# Nanobody mutations against a putative vgr-related protein

The target is a putative vgr-related protein from Clostridia.

Target sequence: MNELDKIKAGRFIKNNGRVLRTINILRYKYAKLTDTQYALDDMPENEMLDSVNYLTESEYIQLRDISSKTPATLADCEVDQLEAKLTDKGIKLLSGRLKDELVDI

Starting nanobody, numbered sequentially: QWQLVESGGGLVQAGGSLRLSCTASGFIIDEFLVGWYRQTAGNEREWVAFITRSGRPAYADSVKGRFTISRDNAKNTVYLQMNSLKPEDTAVYYCAALDIDEPELSWGQGTPVTVSS

In silico complex, binder last:
Amino acid sequence: MNELDKIKAGRFIKNNGRVLRTINILRYKYAKLTDTQYALDDMPENEMLDSVNYLTESEYIQLRDISSKTPATLADCEVDQLEAKLTDKGIKLLSGRLKDELVDI
Amino acid sequence: QWQLVESGGGLVQAGGSLRLSCTASGFIIDEFLVGWYRQTAGNEREWVAFITRSGRPAYADSVKGRFTISRDNAKNTVYLQMNSLKPEDTAVYYCAALDIDEPELSWGQGTPVTVSS
Repeated sequence: MNELDKIKAGRFIKNNGRVLRTINILRYKYAKLTDTQYALDDMPENEMLDSVNYLTESEYIQLRDISSKTPATLADCEVDQLEAKLTDKGIKLLSGRLKDELVDI
Repeated sequence: QWQLVESGGGLVQAGGSLRLSCTASGFIIDEFLVGWYRQTAGNEREWVAFITRSGRPAYADSVKGRFTISRDNAKNTVYLQMNSLKPEDTAVYYCAALDIDEPELSWGQGTPVTVSS
């Protein structure tokens, strides 16, 4: 693994925590991914989406289509069509009751 | 000690305006993402607006076009200008400061807003 790859891995771990905490600021409701992106003004969109994908696949957040309110994915929908909410597992991760080496809380 | 103090709430008629203030002491407010939230009796707090560390605003759909968030760094204060108020805006309004890089969330005590029809 070259130095660039190590830097990208470390940034990914930090980004995962930052994205999760930003979604949590909207608490108890789905947060638009565009609002999350807007709040993370120093994070490139591709990096935010990498974190959203990890958090979704790991079941820390759930995504849905803003219009239909049905479950959705980044593979099927544009970012401006999606909103996210923390799952119970994501809340446990934030509180420290669950640990994930790939998420810097 | 870190404190946030909300002020500016009160009773107003529908269609009226209020400006809420959130003043920080013990820390520099522009180093945080700062948001306004509101809570009605028996419900959970809902997000209303936030302002980023760089000064960019965002709004919940229910208030977009009617509310404006702003920051005065010299006064260490974030404002929420609320225009065209509706009875549905009746709530206790809270501000909060979030350090995205270190997970601390500071809440104020809240300022009540009542919009009469």

The structures here are modeled, so read every effect on binding as a prediction rather than a measurement.

## CDR3 and CDR2 against the target helices

The first variant changes binder Arg56 to Thr, Ile100 to Leu, Glu102 to Leu and Leu105 to Pro. Arg56 lies against target Tyr38 and Asp41, hydrogen bonding to the tyrosine's backbone. Ile100 touches target Arg18 and Leu40, and its backbone bonds to target Arg21. The other two have no steady contacts.

The predicted affinity exceeds that of the starting design, making this the running best. Leu100 keeps the contacts with target Arg21 and Leu40, and Leu102 adds a backbone hydrogen bond to that arginine. Thr56 and Pro105 have no steady partners, and Ser54 loses its bond to target Asp41. No single mutation can be credited.

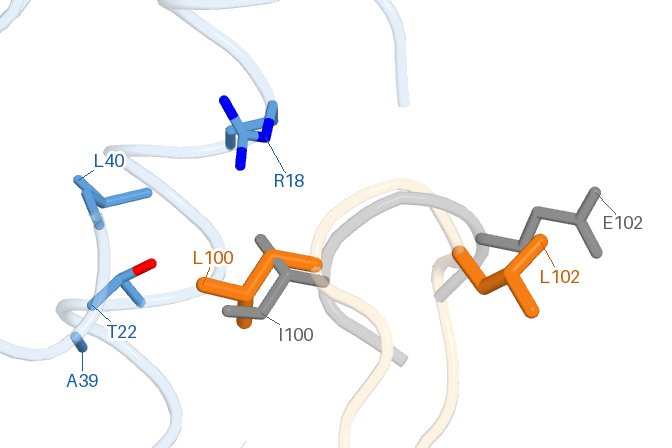
Binder Ile100 to Leu and Glu102 to Leu, with old side chains gray, new ones orange, and target Arg18, Thr22, Ala39 and Leu40 blue. Dashes in these pictures mark polar contacts in a single prediction; a bond that most other predictions lack is treated as absent in the text.

Next come binder Phe50 to Val, Leu100 to Tyr and Asp101 to Glu. Phe50 rests on target Tyr38 and Ala39, Leu100 meets target Arg21 and Leu40, and Asp101 forms a salt bridge with target Arg18. The prediction is a large regression, with no reliable binding pose. Shrinking one hydrophobic side chain while enlarging another may spoil the fit.

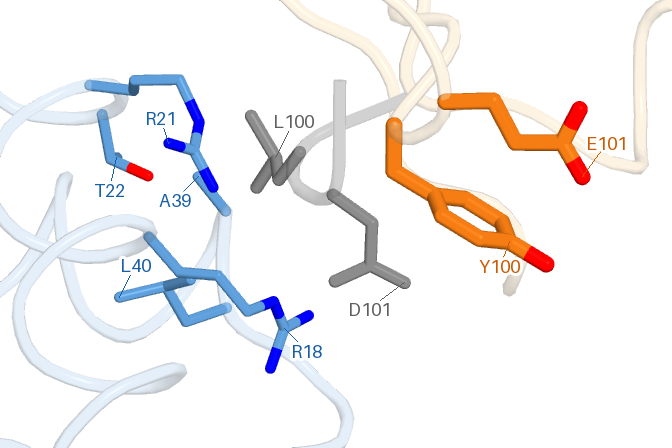
Binder Leu100 to Tyr and Asp101 to Glu, overlaid on the earlier pose near target Arg18, Arg21 and Leu40.

Binder Phe50 to Ile, alone, replaces the ring against target Tyr38 and Ala39. The computed outcome for target engagement is a large loss, and the binder cannot be confidently placed. Isoleucine is still hydrophobic, so the ring's reach and flat face probably matter.

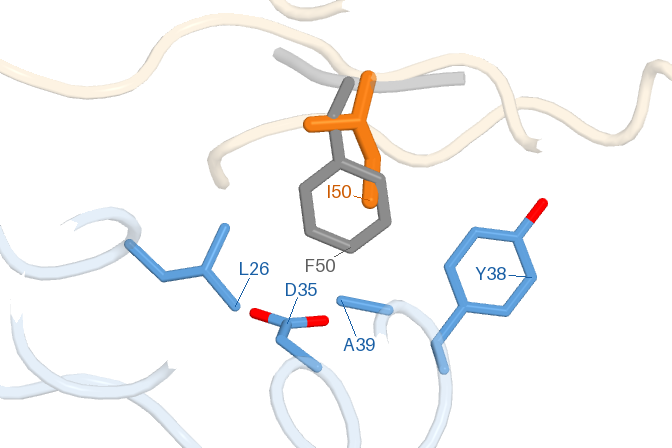
Binder Phe50 to Ile beside target Leu26, Asp35, Tyr38 and Ala39.

Binder Leu100 to Asp changes only the side chain touching target Leu40. Predicted affinity trails that of the running best, and the pose is uncertain. Despite the target arginines nearby, a short carboxylate is probably a poor substitute for leucine's nonpolar surface.

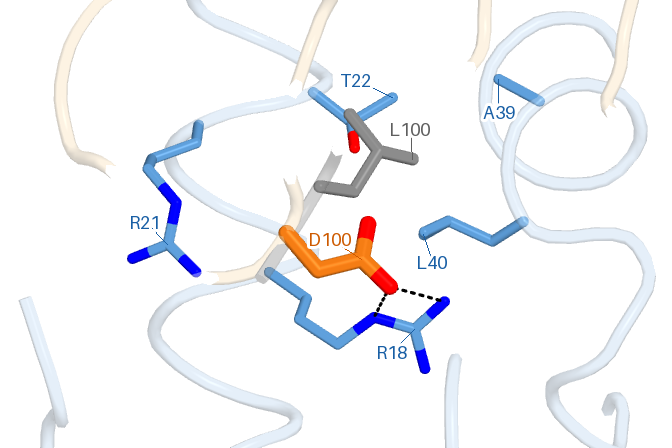
Binder Leu100 to Asp near target Arg18, Arg21 and Leu40.

## Around target Asp41 and Ile25

Binder Ser54 to Arg and Ala58 to Asp replace residues that just graze target Asp41 and Asp35, respectively. The model shows an improvement, and both are carried forward. Arg54 hydrogen bonds to the backbone of target Asp41, while Asp58 leans on target Tyr38. Together, these contacts may outweigh the repulsion between Asp58 and nearby target Asp35.

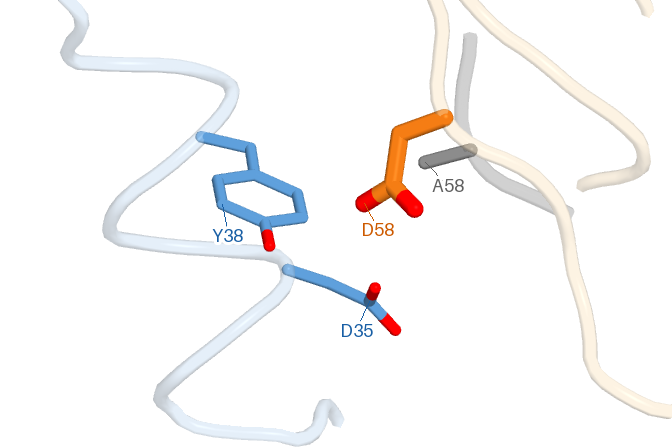
Binder Ala58 to Asp beside target Asp35 and Tyr38.

The next variant combines binder Arg54 to Gly, Leu98 to Lys and Leu102 to Asn. Arg54 holds its new hydrogen bond, Leu98 sits against target Ile25, and Leu102 now only brushes target Arg21. Predicted engagement suffers a large loss, leaving no dependable pose. Removing the arginine side chain and putting a charge against a hydrophobic residue could both contribute.

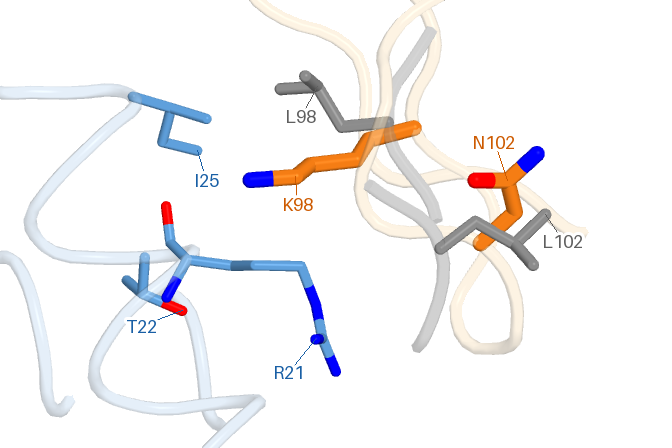
Binder Leu98 to Lys and Leu102 to Asn, overlaid on the earlier pose near target Arg21, Thr22 and Ile25.

Binder Thr52 to Leu comes with Leu102 to Tyr. Thr52 touches and hydrogen bonds to target Asp41, whereas Leu102 skims target Arg21. Expected affinity falls far below that of the running best, with no convincing placement. Leucine lacks threonine's hydroxyl, a plausible cause, though the tyrosine may also interfere.

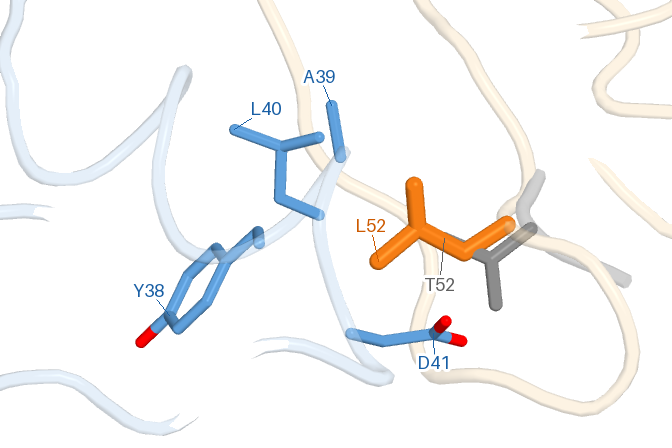
Binder Thr52 to Leu, overlaid on the earlier pose near target Tyr38, Ala39, Leu40 and Asp41.

Binder Leu98 to Ile is a lone mutation at the contact with target Ile25. It is a predicted improvement and joins the running best. Ile98 meets the same partner, while Leu100 loses a contact with target Ala39. The branched shape may fit better, but the contacts do not explain the gain.

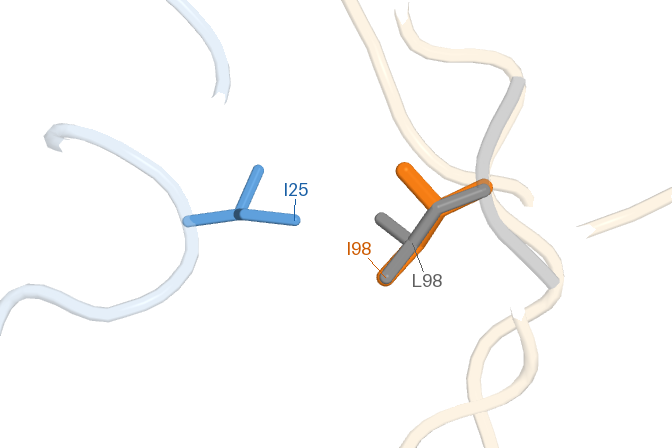
Binder Leu98 to Ile beside target Ile25.

## CDR1 and CDR2 around target Tyr38 and Ala39

Binder Phe50 to Met, Thr52 to Met and Pro103 to Asp arrive together. Phe50 spans target Leu26, Tyr38 and Ala39, Thr52 bonds to target Asp41, and Pro103 lightly touches target Arg21. The modeled outcome is a large loss, without a settled pose. Flexible methionines probably replace neither the ring nor the hydroxyl, and the part played by Asp103 is unknown.

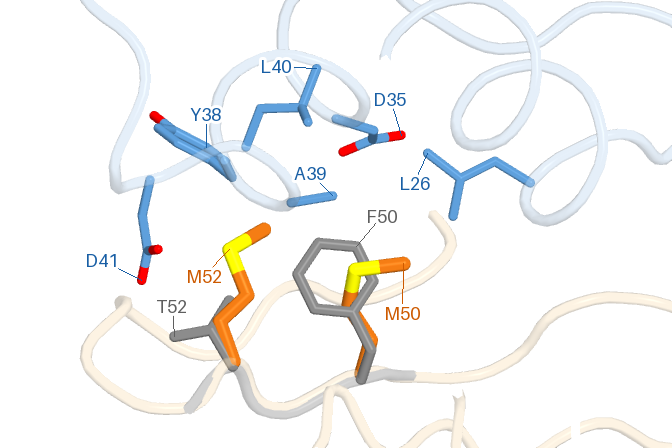
Binder Phe50 to Met and Thr52 to Met, overlaid on the earlier pose near target Leu26, Tyr38 and Asp41.

Another variant pairs binder Leu33 to Ile with Leu100 to Gly. Leu33 covers target Ala39, and Leu100 contacts target Arg21, Thr22 and Leu40. Predicted affinity trails the running best by a wide margin, and no trustworthy pose emerges. Glycine removes a nonpolar side chain and may loosen CDR3, though Ile33 could share the blame.

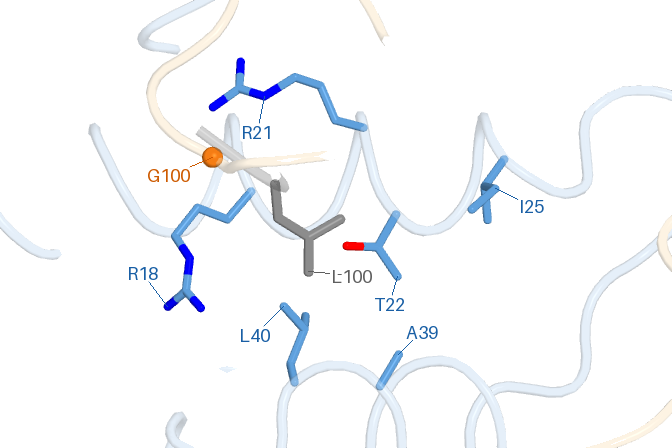
Binder Leu100 to Gly near target Arg21, Thr22, Ile25 and Leu40.

Binder Ile28 to Ala, Val34 to Met and Pro57 to Ile all alter residues without persistent target contacts. The prediction improves on the running best, and all three are kept. The replacements make no lasting contacts either, but Thr56 now rests against target Tyr38 and Asp41. An indirect adjustment of the loops is plausible, although the responsible mutation cannot be singled out.

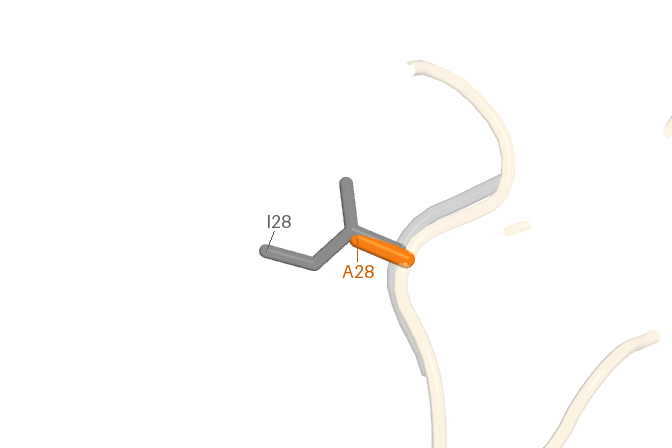
Binder Ile28 to Ala, with no target residue close enough to draw.

Binder Leu33 to Arg and Thr56 to Val follow. Leu33 touches target Ala39, while Thr56 meets target Tyr38 and hydrogen bonds to target Asp41. Computed engagement shows a large loss, and the pose is unresolved. Likely costs are a bulky charge at a nonpolar contact and the missing hydroxyl.

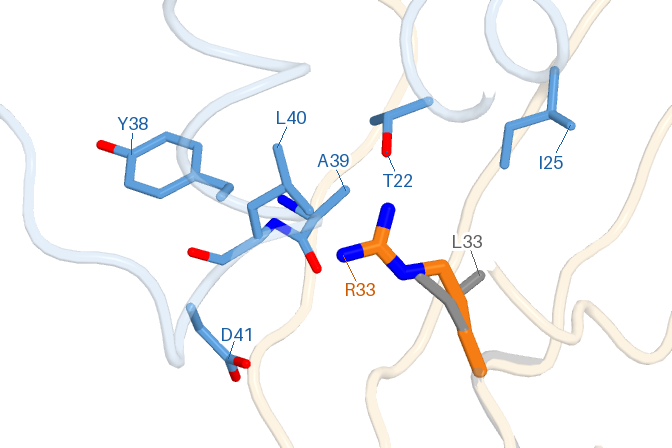
Binder Leu33 to Arg, overlaid on the earlier pose near target Thr22, Ile25 and Ala39.

## From target Arg18 across to the acidic loop

Binder Arg54 to Tyr accompanies Leu100 to Glu. Arg54 lies along target Asp41 and Asp42, bonding to the former's backbone, and Leu100 nestles against target Thr22, Ile25 and Leu40. Predicted affinity is far below that of the running best.

Tyr54 keeps both neighbors but lacks the hydrogen bond. Glu100 retains the backbone bond to target Arg21 and forms a salt bridge with target Arg18, while Asp101 loses its own bridge there. Pro103 gains contact with target Leu94. The variant seems to swap one salt bridge for another while giving up leucine's packing.

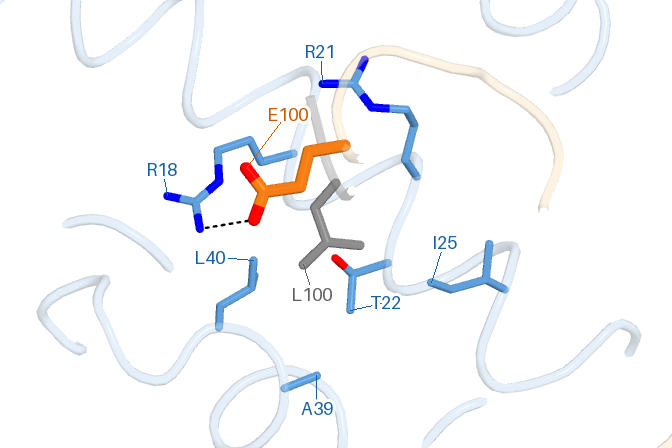
Binder Leu100 to Glu near target Arg18, Arg21, Ile25 and Leu40.

Binder Leu33 to Lys and Phe50 to Met change two residues touching target Ala39, with Phe50 also reaching target Leu26 and Tyr38. The model gives a large regression. Lys33 hydrogen bonds to the backbone of target Ala39 but sits near the positive target Arg18, and Met50 no longer reaches target Leu26. Repulsion and reduced packing probably outweigh the added bond.

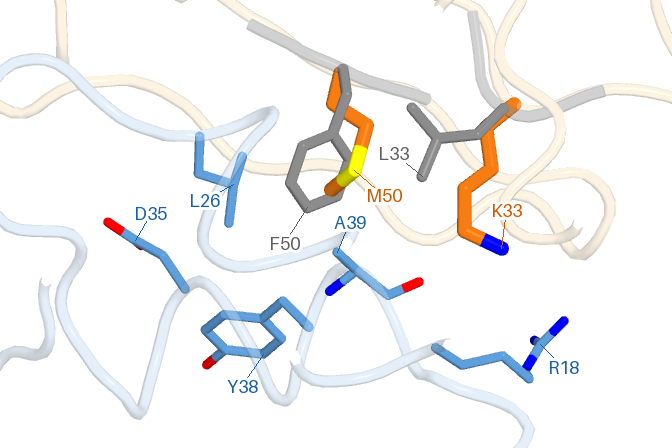
Binder Phe50 to Met and Leu33 to Lys near target Arg18, Leu26, Tyr38 and Ala39.

Next are binder Leu33 to Ile, Thr56 to Ile and Leu102 to Glu. Leu33 meets target Ala39, Thr56 engages target Tyr38 and Asp41, and Leu102 grazes target Arg21. The predicted outcome is a loss. Ile33 scarcely reaches its partner, Ile56 keeps its neighbors without the hydrogen bond, and Glu102 remains peripheral. Arg54 also slips off target Asp42. Several small costs may be adding up.

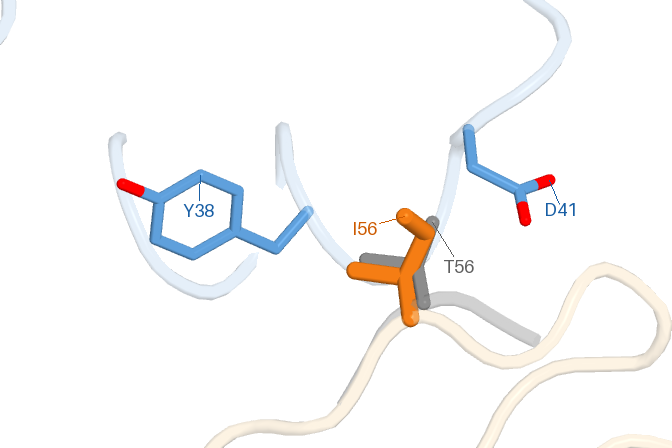
Binder Thr56 to Ile beside target Tyr38 and Asp41.

Binder Phe50 to Met, Tyr59 to Lys and Leu100 to Ser form another variant. Phe50 covers target Leu26, Tyr38 and Ala39, Tyr59 brushes target Asp35, and Leu100 fits against target Thr22, Ile25 and Leu40. Expected affinity trails that of the running best.

Met50 now touches target Leu26 and Asp35, Lys59 has no steady partner, and Ser100 hydrogen bonds to target Arg18 while keeping the backbone bond to target Arg21. Binder Arg53 and Arg54 gain salt bridges to target Asp41, and Thr52 shifts from target Ala39 to Tyr38. Framework Glu44 and Trp47 lose contact with target Tyr28 and Asp35, respectively. The extra polar contacts apparently do not repay the lost packing.

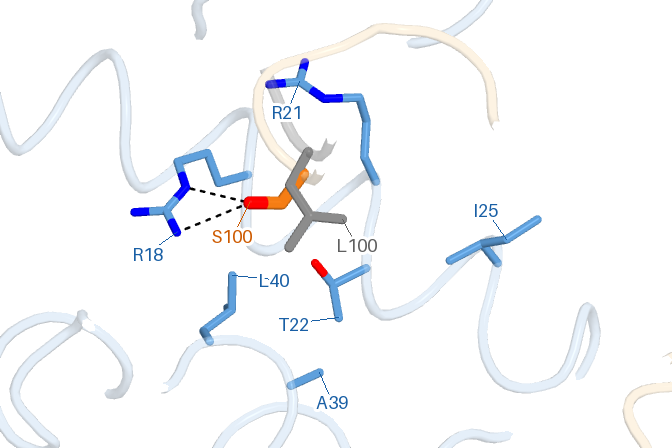
Binder Leu100 to Ser near target Arg18, Arg21, Thr22 and Leu40.

## The whole interface

The overall best is the variant that adds Ile28 to Ala, Val34 to Met and Pro57 to Ile. It also carries Arg54, Thr56, Asp58, Ile98, Leu100, Leu102 and Pro105 from earlier variants. It is predicted to be far better than the start, with a confidently modeled interface.

Final sequence: QWQLVESGGGLVQAGGSLRLSCTASGFAIDEFLMGWYRQTAGNEREWVAFITRRGTIDYADSVKGRFTISRDNAKNTVYLQMNSLKPEDTAVYYCAAIDLDLPEPSWGQGTPVTVSS

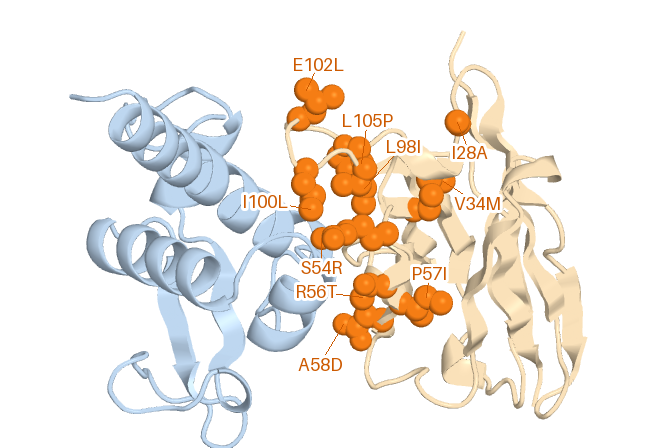
The final complex, with the target pale blue, the binder pale orange and side chains that differ from the start as orange spheres.

The predictions favor a closely fitted hydrophobic center. Binder position 50 prefers the phenylalanine ring against target Leu26, Tyr38 and Ala39, position 98 isoleucine against target Ile25, and position 100 an aliphatic residue against target Thr22, Ile25 and Leu40. Single mutations inform these three preferences, while the case for Leu33 on target Ala39 rests on combined ones.

Around target Asp41, combined variants point to hydrogen bond donors: binder Thr52, Arg54 and Thr56. The best model also keeps salt bridges from Asp101 to target Arg18 and from Asp61 to target Lys32, plus contacts from framework Tyr37, Glu44 and Trp47, which no variant mutates.

The predictions argue against putting charges in the hydrophobic center, replacing the Phe50 ring, removing the threonine hydroxyls, or trading nonpolar packing for extra polar contacts.